Client: The target is a bacterial acylphosphatase: MITRFRLHIQGKVQGVFYRKSAQIHALSLNLKGWVRNLPDGSVEAEIEGDPEACQAMIQWCRQGPPMAQIRDVAVEEIPVCGDTQFIVRK

The starting nanobody, numbered sequentially along its chain, is: QVKLEESGGGLVQAGGSLRLSCAASERGVTVRAMAWFRQAPGAEREFVAVIIFSDNSTYYADSVKGRFTISRDNAKVTVYLQMNNLKREDTAVYFCAVFTLYRGGGLLIPEDYWGQGTQVTVSS

The predicted pose of the binder on its target:
């Protein structure tokens, strides 16, 4: 079974290697999708894969790397899209 | 739960080589990836290299591709960073990071561990 989620991460999350750390976690969990910085200072991601791995990734997103300060992580389940990689997107 | 020991740093002339090591003790967790990051004076910590334990795939920052190689010891939870053709801009404290999962209360819980760092200094 494969699930997909859209995440919107708010707080001090840019300039703290959030996107690269997210990519590493997603790769280690065999998740697909992407992560990007938004102009308003937040981070957006889509993650796709095993439901348990997705939930672990969401939990990590609430923690973030050491220098991040997470104010909120909004999570929305969305249709599966069939990504084959996990990339840092512009 | 996880303790990290980094070693192998030091002073080297430009064009030289160093090999960093990071050993992790693993108790009750599954190591999923190990990575190297670095932080130069006055700069933000930046990614250097990672090895994914499930398939041994490796990824590198553009600034180190072709010069640095990450590898691991399958018998121990240990990774190495072979740094060749070192440049002055490679001068930094190098940190090992370990990305783990454990099962607690029916959930998979990620926990990241960071080493204290080892200094690499490249002289002209």
């Amino acid at each position: 079974m494969i699930t997909r989620f859209r995440l919107h991460i708010q707080g001090k999350v840019q300039g703290v290697f959030y996107r690269k750390s997210a990519q590493i976690h997603a790769l280690s969990l065999n998740l697909k999708g992407w992560v990007r910085n938004l102009p308003d200072g937040s981070v957006e991601a889509e993650i796709e894969g095993d439901p348990e791995a997705c939930q672990a990734m969401i939990q990590w997103c609430r923690q973030g790397p050491p220098m991040a300060q997470i104010r909120d992580v909004a999570v929305e389940e969305i249709p599966v899209c069939g990504d084959t990689q996990f990339i840092v997107r512009k | 739960q996880v303790k990290l020991e980094e070693s192998g740093g030091g002073l080297v002339q430009a064009g030289g080589s160093l090999r960093l090591s990071c050993a992790a003790s693993e108790r009750g967790v599954t190591v999923r990836a190990m990575a190297w990051f670095r932080q130069a004076p006055g700069a933000e910590r930046e990614f250097v290299a990672v090895i994914i334990f499930s398939d041994n795939s490796t990824y590198y920052a553009d600034s180190v591709k072709g010069r640095f190689t990450i590898s691991r010891d399958n018998a121990k939870v240990t990774v190495y960073l072979q740094m060749n053709n070192l440049k002055r801009e490679d001068t930094a404290v190098y940190f090992c990071a370990v990305f783990t999962l454990y099962r607690g209360g029916g959930l998979l819980i990620p926990e990241d561990y960071w080493g204290q760092g080892t200094q690499v200094t490249v002289s002209s």

Consultant: Every structure and binding outcome here is predicted, and none is measured.

Client: Is V50L+L108N in the binder likely to hurt the interaction?

Consultant: Yes, it is predicted to hurt, so the starting design remains the parent sequence. In CDR2, L50 rests against target I24 as valine does. In CDR3, N108 gives up leucine's packing on target E52 and only grazes it. Binder F47 and W114 also lose contacts with target I24 and F17, respectively. Looser packing may be the cost, though neither mutation is isolated.

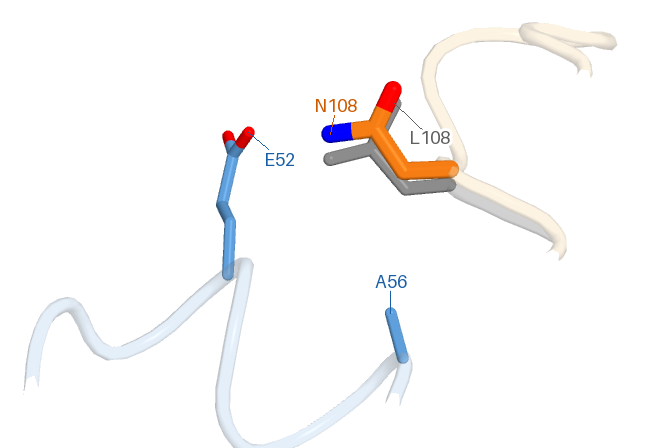
L108N beside target E52 and A56, with the old side chain gray, the new one orange and target residues blue. In every panel, a dashed line is a polar contact in that particular model; the description keeps to bonds found in a majority of the models.

Client: Does I52L+D112E weaken or strengthen binding?

Consultant: It strengthens predicted binding, and this becomes the parent sequence. Binder L52 in CDR2 keeps isoleucine's contact with target L27. E112 in CDR3 retains the hydrogen bond to target H25, drops the one to W60, and reaches the target's loop prolines P65 and P66. Glutamate's extra carbon plausibly helps, but L52 may contribute too.

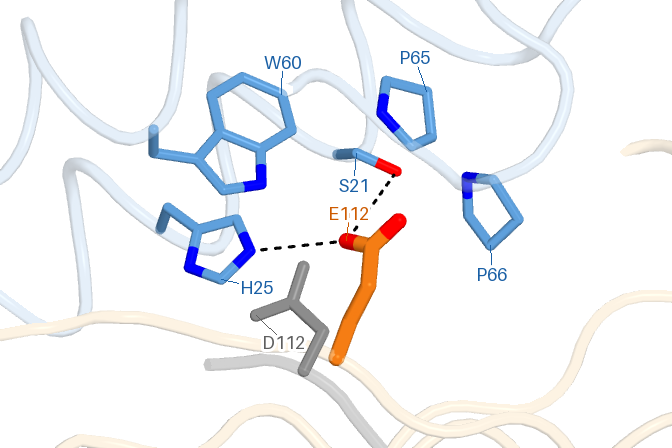
D112E with target H25, W60, P65 and P66.

Client: What is your verdict on F99G+R103Y: help, hindrance or neither?

Consultant: A large predicted hindrance, with no reliable pose. In the parent sequence, binder F99 covers target S21, I24 and H25, while R103 forms a salt bridge with target E52. Glycine has no side chain and tyrosine no charge, so either CDR3 mutation could be responsible.

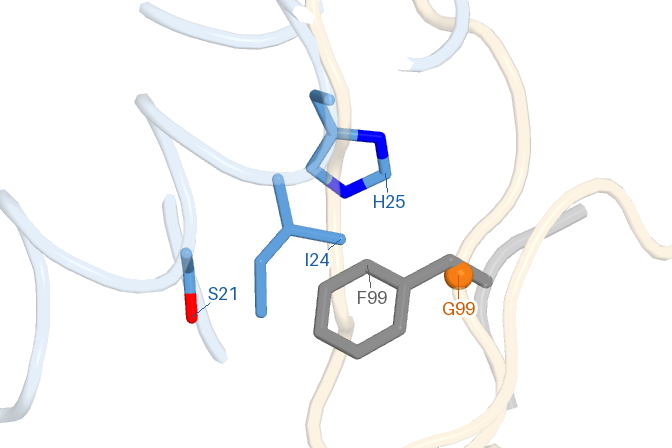
F99G overlaid on the parent pose, with target S21, I24 and H25.

Client: Would R32K+L101R harm the interaction?

Consultant: Yes, severely in the prediction, which finds no convincing placement. Binder R32 in CDR1 normally hydrogen-bonds to the backbone of target S28, and L101 in CDR3 lies against target L29. Lysine keeps the charge at 32, whereas arginine at 101 brings charge to a hydrophobic contact, making it the likelier suspect.

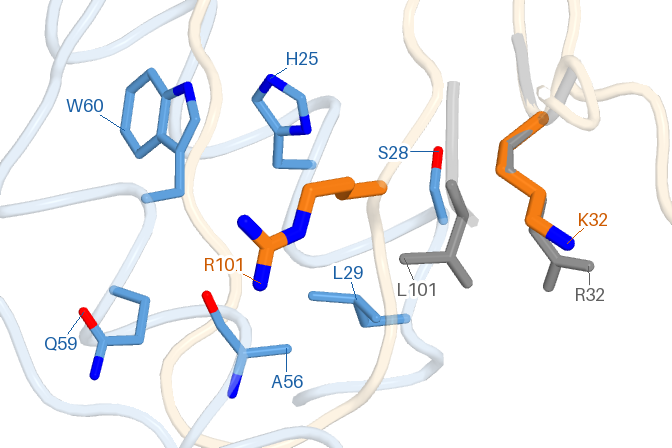
R32K+L101R overlaid on the parent pose, near target H25, S28, L29 and W60.

Client: Is binding weaker or stronger with F99N+R103K?

Consultant: Predicted to be far weaker, without a dependable pose. Lysine could in principle still pair with target E52, but asparagine is a small, polar substitute for the ring covering target I24 and H25. Keeping the charge at binder 103 is not enough in this combination.

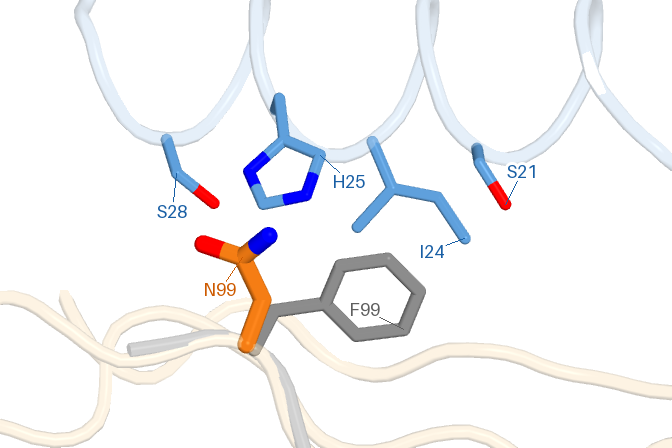
F99N overlaid on the parent pose, with target S21, I24, H25 and S28.

Client: Does E112T help, hinder or do neither?

Consultant: It hinders predicted binding. Threonine keeps the hydrogen bond to target H25 but no longer reaches P65 or P66. Binder F47 regains target I24, while F99 loses target S21. This single mutation suggests that glutamate's length or charge matters beyond the hydrogen bond.

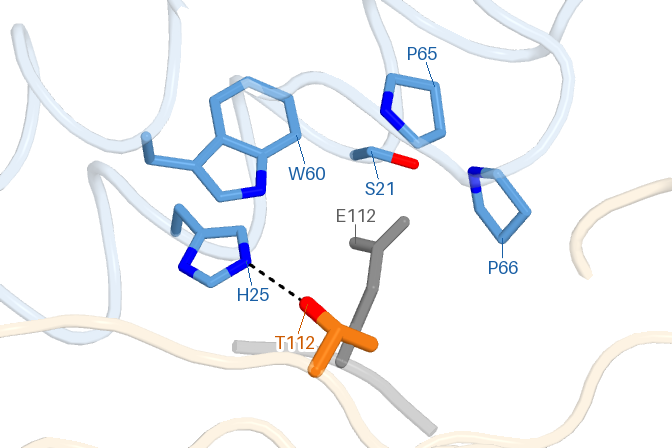
E112T with target H25, W60, P65 and P66.

Client: Is Y59L+E112K likely to hurt?

Consultant: Yes, it is expected to hurt badly, and no trustworthy pose emerges. Binder Y59 in CDR2 only brushes target L27, so it has little contact to lose. Lysine at 112 reverses the charge and cannot accept a hydrogen bond from target H25, which seems the more probable cause.

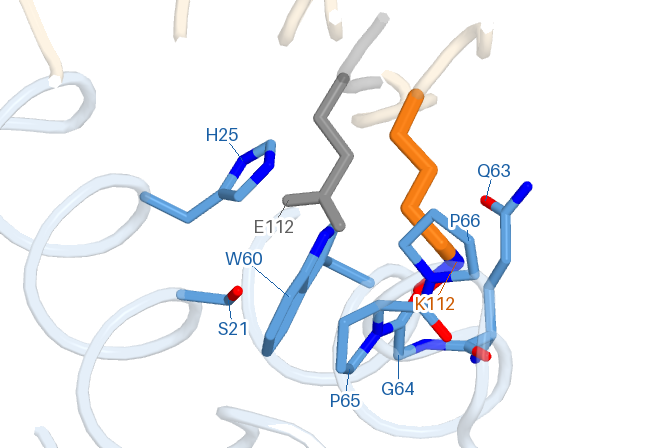
E112K with target H25, W60, P65 and P66.

Client: Does A33Y+P110Q weaken or strengthen the interaction?

Consultant: It greatly weakens it in the model. Binder Y33 in CDR1 packs against target I24 and S28, which alanine hardly reaches. Q110 in CDR3 loses proline's contact with target W60 but hydrogen-bonds to H25 and the A56 backbone. Meanwhile, binder F37, R45 and F99 lose target K20, F17 and S21, respectively. The added bulk may shift the binder enough to outweigh the new contacts.

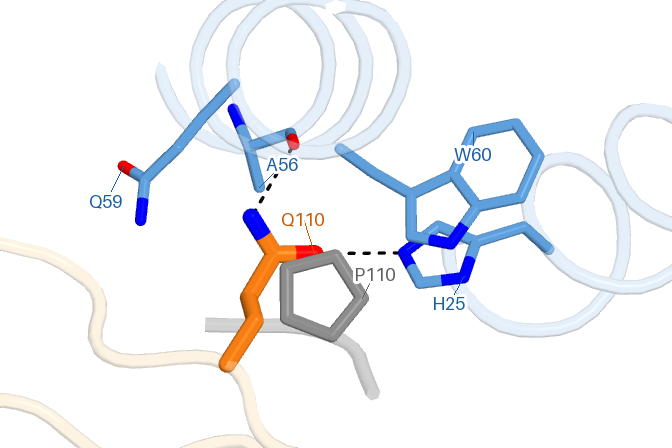
P110Q with target H25, A56, Q59 and W60.

Client: And your verdict on F99P+L101T?

Consultant: A major predicted hindrance, leaving the pose unresolved. Both mutations shrink hydrophobic side chains, which in the parent sequence meet target I24, H25 and L29. Proline may also distort the base of CDR3.

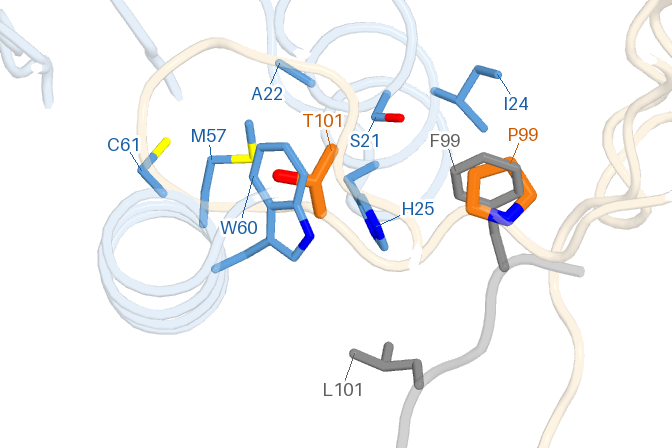
F99P+L101T overlaid on the parent pose, near target S21, I24, H25 and W60.

Client: Will P110S hurt the interaction?

Consultant: No, it should actually help according to the prediction, and it joins the parent sequence. Serine trades proline's packing on target A56 and W60 for a hydrogen bond to H25, while binder L108 now meets target A56. Binder F99 loses target S21, and E112 loses target P66. A small hydroxyl-bearing residue apparently suits this spot, perhaps also letting the loop settle.

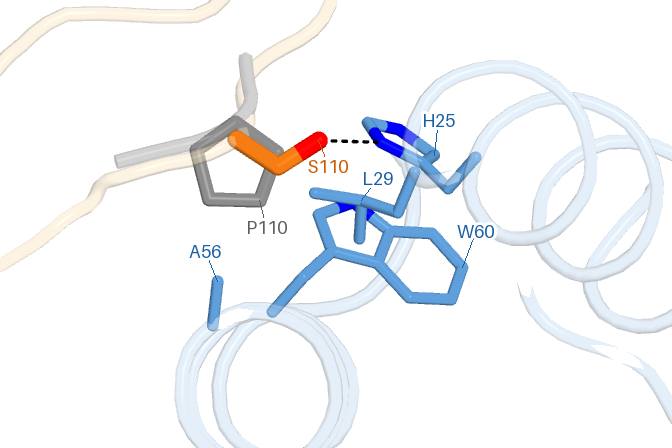
P110S with target H25, L29, A56 and W60.

Client: Does R103H+L108N make binding weaker or stronger?

Consultant: Much weaker, as modelled. Binder H103, shorter and mostly uncharged, loses the salt bridge to target E52 and finds no lasting replacement. N108 hydrogen-bonds to that glutamate but surrenders leucine's packing on it and on target A56. The new bond seems poor compensation for both losses.

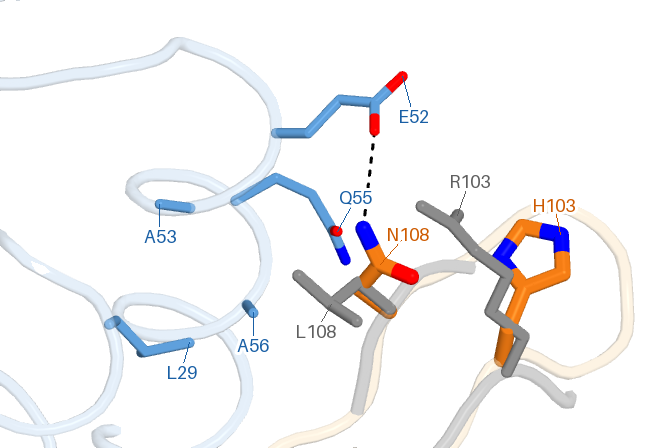
R103H+L108N with target L29, E52, A53 and A56.

Client: Is S110R a help, a hindrance or neither?

Consultant: A large computed hindrance, with no credible pose. Serine's hydrogen bond to target H25 needs little room, and a long, charged arginine probably cannot be accommodated there. This time one mutation alone is responsible.

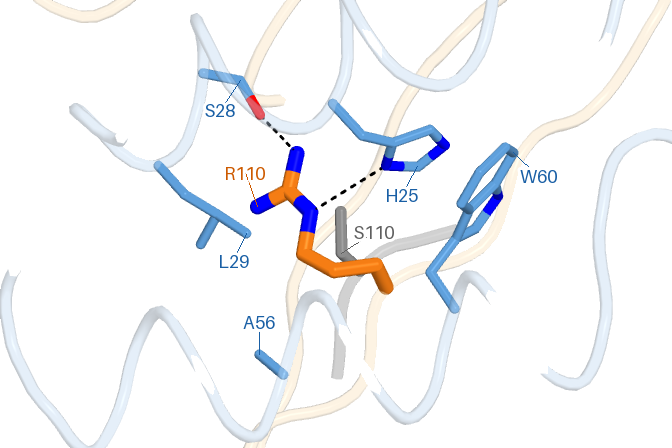
S110R with target H25, L29, A56 and W60.

Client: Is L108H likely to damage the interaction?

Consultant: Yes, the predicted damage is large. Histidine packs against and hydrogen-bonds to target E52, but leaves A56, and binder R103 loses its salt bridge. Binder L107 gains a contact with target Q55, without rescuing the design. Histidine may be competing with arginine for the same glutamate.

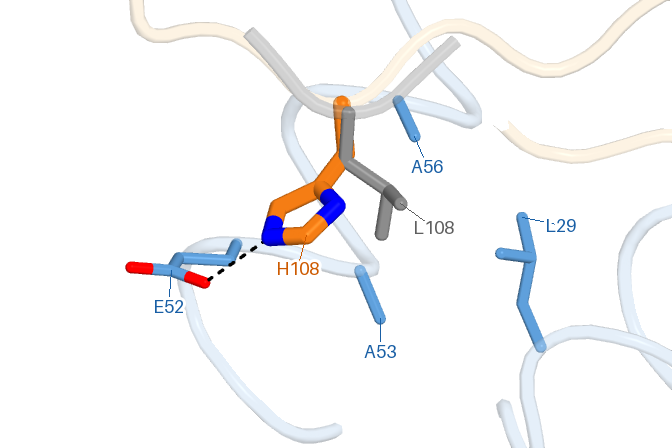
L108H with target L29, E52, A53 and A56.

Client: Does L108F+E111D weaken or strengthen binding?

Consultant: It sharply weakens predicted binding. Binder F108 keeps target E52 but loses A56, while CDR3 position 111 stays marginal to target H25 with either acid. These small changes do not fully explain the drop, though leucine's branched shape may fit better than a flat ring.

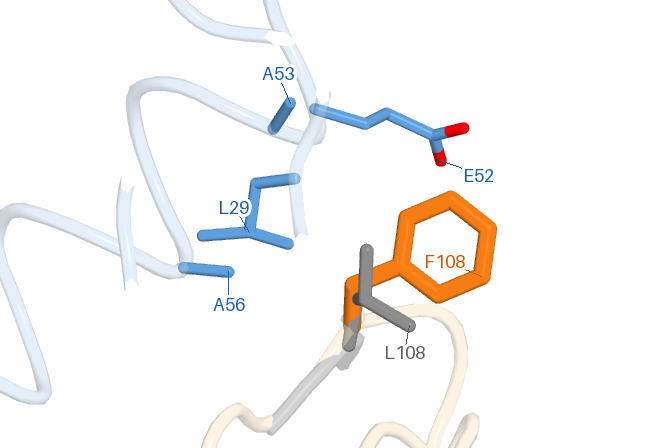
L108F with target L29, E52, A53 and A56.

Client: How do you judge L101F+E112K?

Consultant: A severe predicted hindrance, with no settled pose. Phenylalanine enlarges the side chain facing target L29, and lysine again replaces the acid that meets target H25 and P65. Both designs containing E112K lose their pose, so this says little about L101F alone.

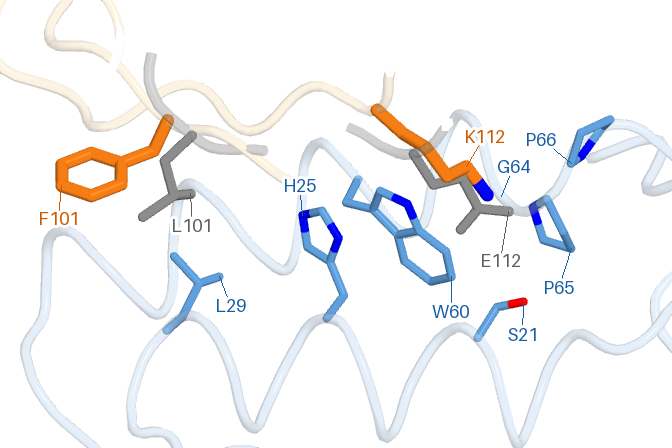
L101F+E112K with target H25, L29, W60 and P65.

Client: Would V50F+Y102R hurt the interaction?

Consultant: No, it is predicted to help, and both mutations enter the parent sequence. Binder F50 spans target I24 and L27, where valine reaches only I24, although framework F37 loses its own contact with that isoleucine. CDR3 position 102 has no persistent target contact before or after. Wider hydrophobic coverage is the natural explanation, but an indirect effect of R102 remains possible.

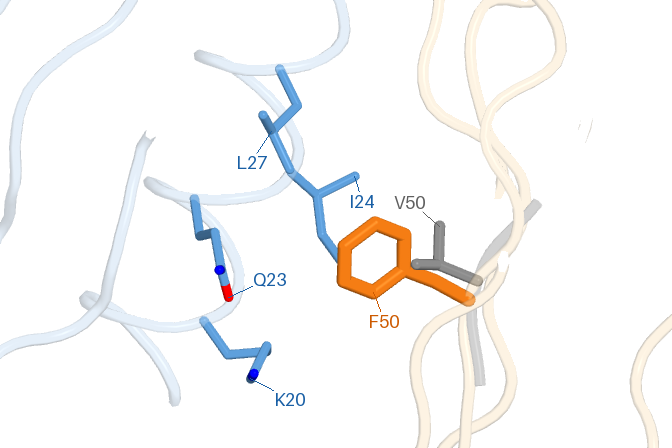
V50F with target K20, Q23, I24 and L27.

Client: Is binding weakened or strengthened by F50Y+F99D?

Consultant: Greatly weakened in the prediction, and the binder adopts a different pose. Both positions leave target I24. Binder Y50 instead hydrogen-bonds to the target G15 backbone and contacts F17 and M67, while D99 lies against target G15 and F17. Adding a hydroxyl and a charge probably makes the original hydrophobic patch unfavorable.

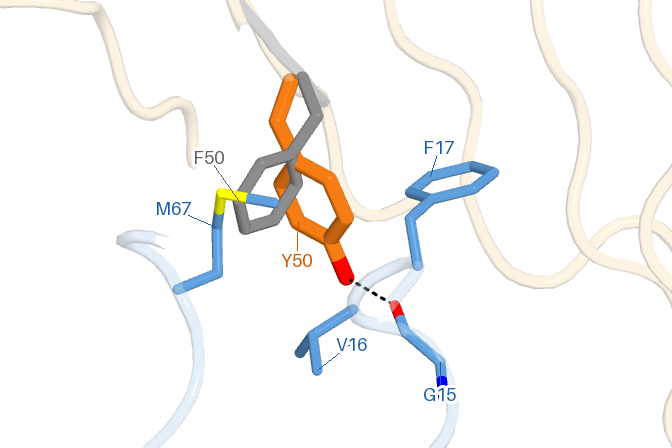
F50Y with the old binder overlaid on the new pose, near target G15, V16, F17 and M67.

Client: Does R32N+F99L help, hinder or do neither?

Consultant: It hinders predicted binding considerably. Binder N32 keeps the backbone hydrogen bond to target S28 but loses arginine's packing there. L99 still meets target I24 and H25, and adds S28. The contacts do not clearly explain the result, which could reflect losing either the aromatic ring or the long arginine.

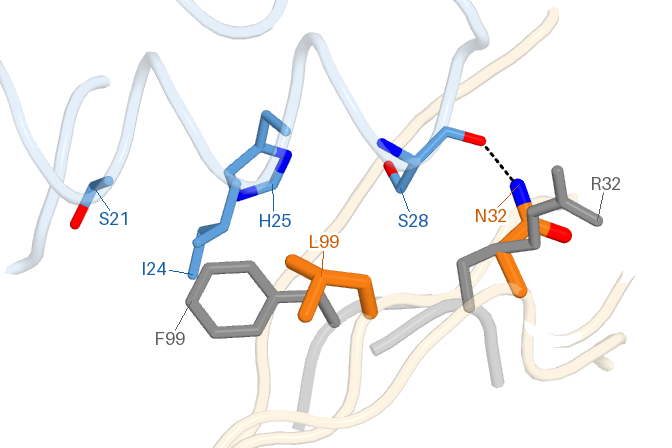
R32N+F99L with target S21, I24, H25 and S28.

Client: Which design is best overall?

Consultant: The one carrying V50F+I52L+Y102R+P110S+D112E, which has a confident modelled interface and is predicted to bind far better than the starting design: QVKLEESGGGLVQAGGSLRLSCAASERGVTVRAMAWFRQAPGAEREFVAFILFSDNSTYYADSVKGRFTISRDNAKVTVYLQMNNLKREDTAVYFCAVFTLRRGGGLLISEEYWGQGTQVTVSS

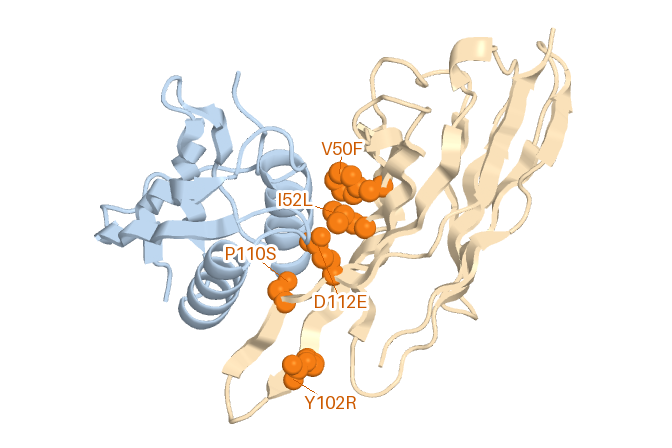
The final complex, with the target pale blue, the binder pale orange and side chains that differ from the start as orange spheres.

Client: What does this target want from a binder?

Consultant: The predictions favor hydrophobic coverage of the target helix bearing I24, H25, L27 and L29, supplied by binder F50, L52, F99 and L101. Every design replacing F99 fares far worse, though always alongside a second mutation. Binder framework residues F37, R45, F47 and W114 extend the interface over target F17, K20 and P66.

Around that core, they favor a small serine at binder 110 and a glutamate at 112, both hydrogen-bonding to target H25, with the glutamate also reaching target W60 and P65. Binder R32 holds the target S28 backbone, R103 pairs with target E52, and L108 packs against target L29, E52 and A56.

The modelled results argue against arginine at binder 110, threonine or lysine at 112, polar or aromatic replacements at 108, and charge within the hydrophobic core. A new hydrogen bond is not enough when it displaces useful packing or the salt bridge.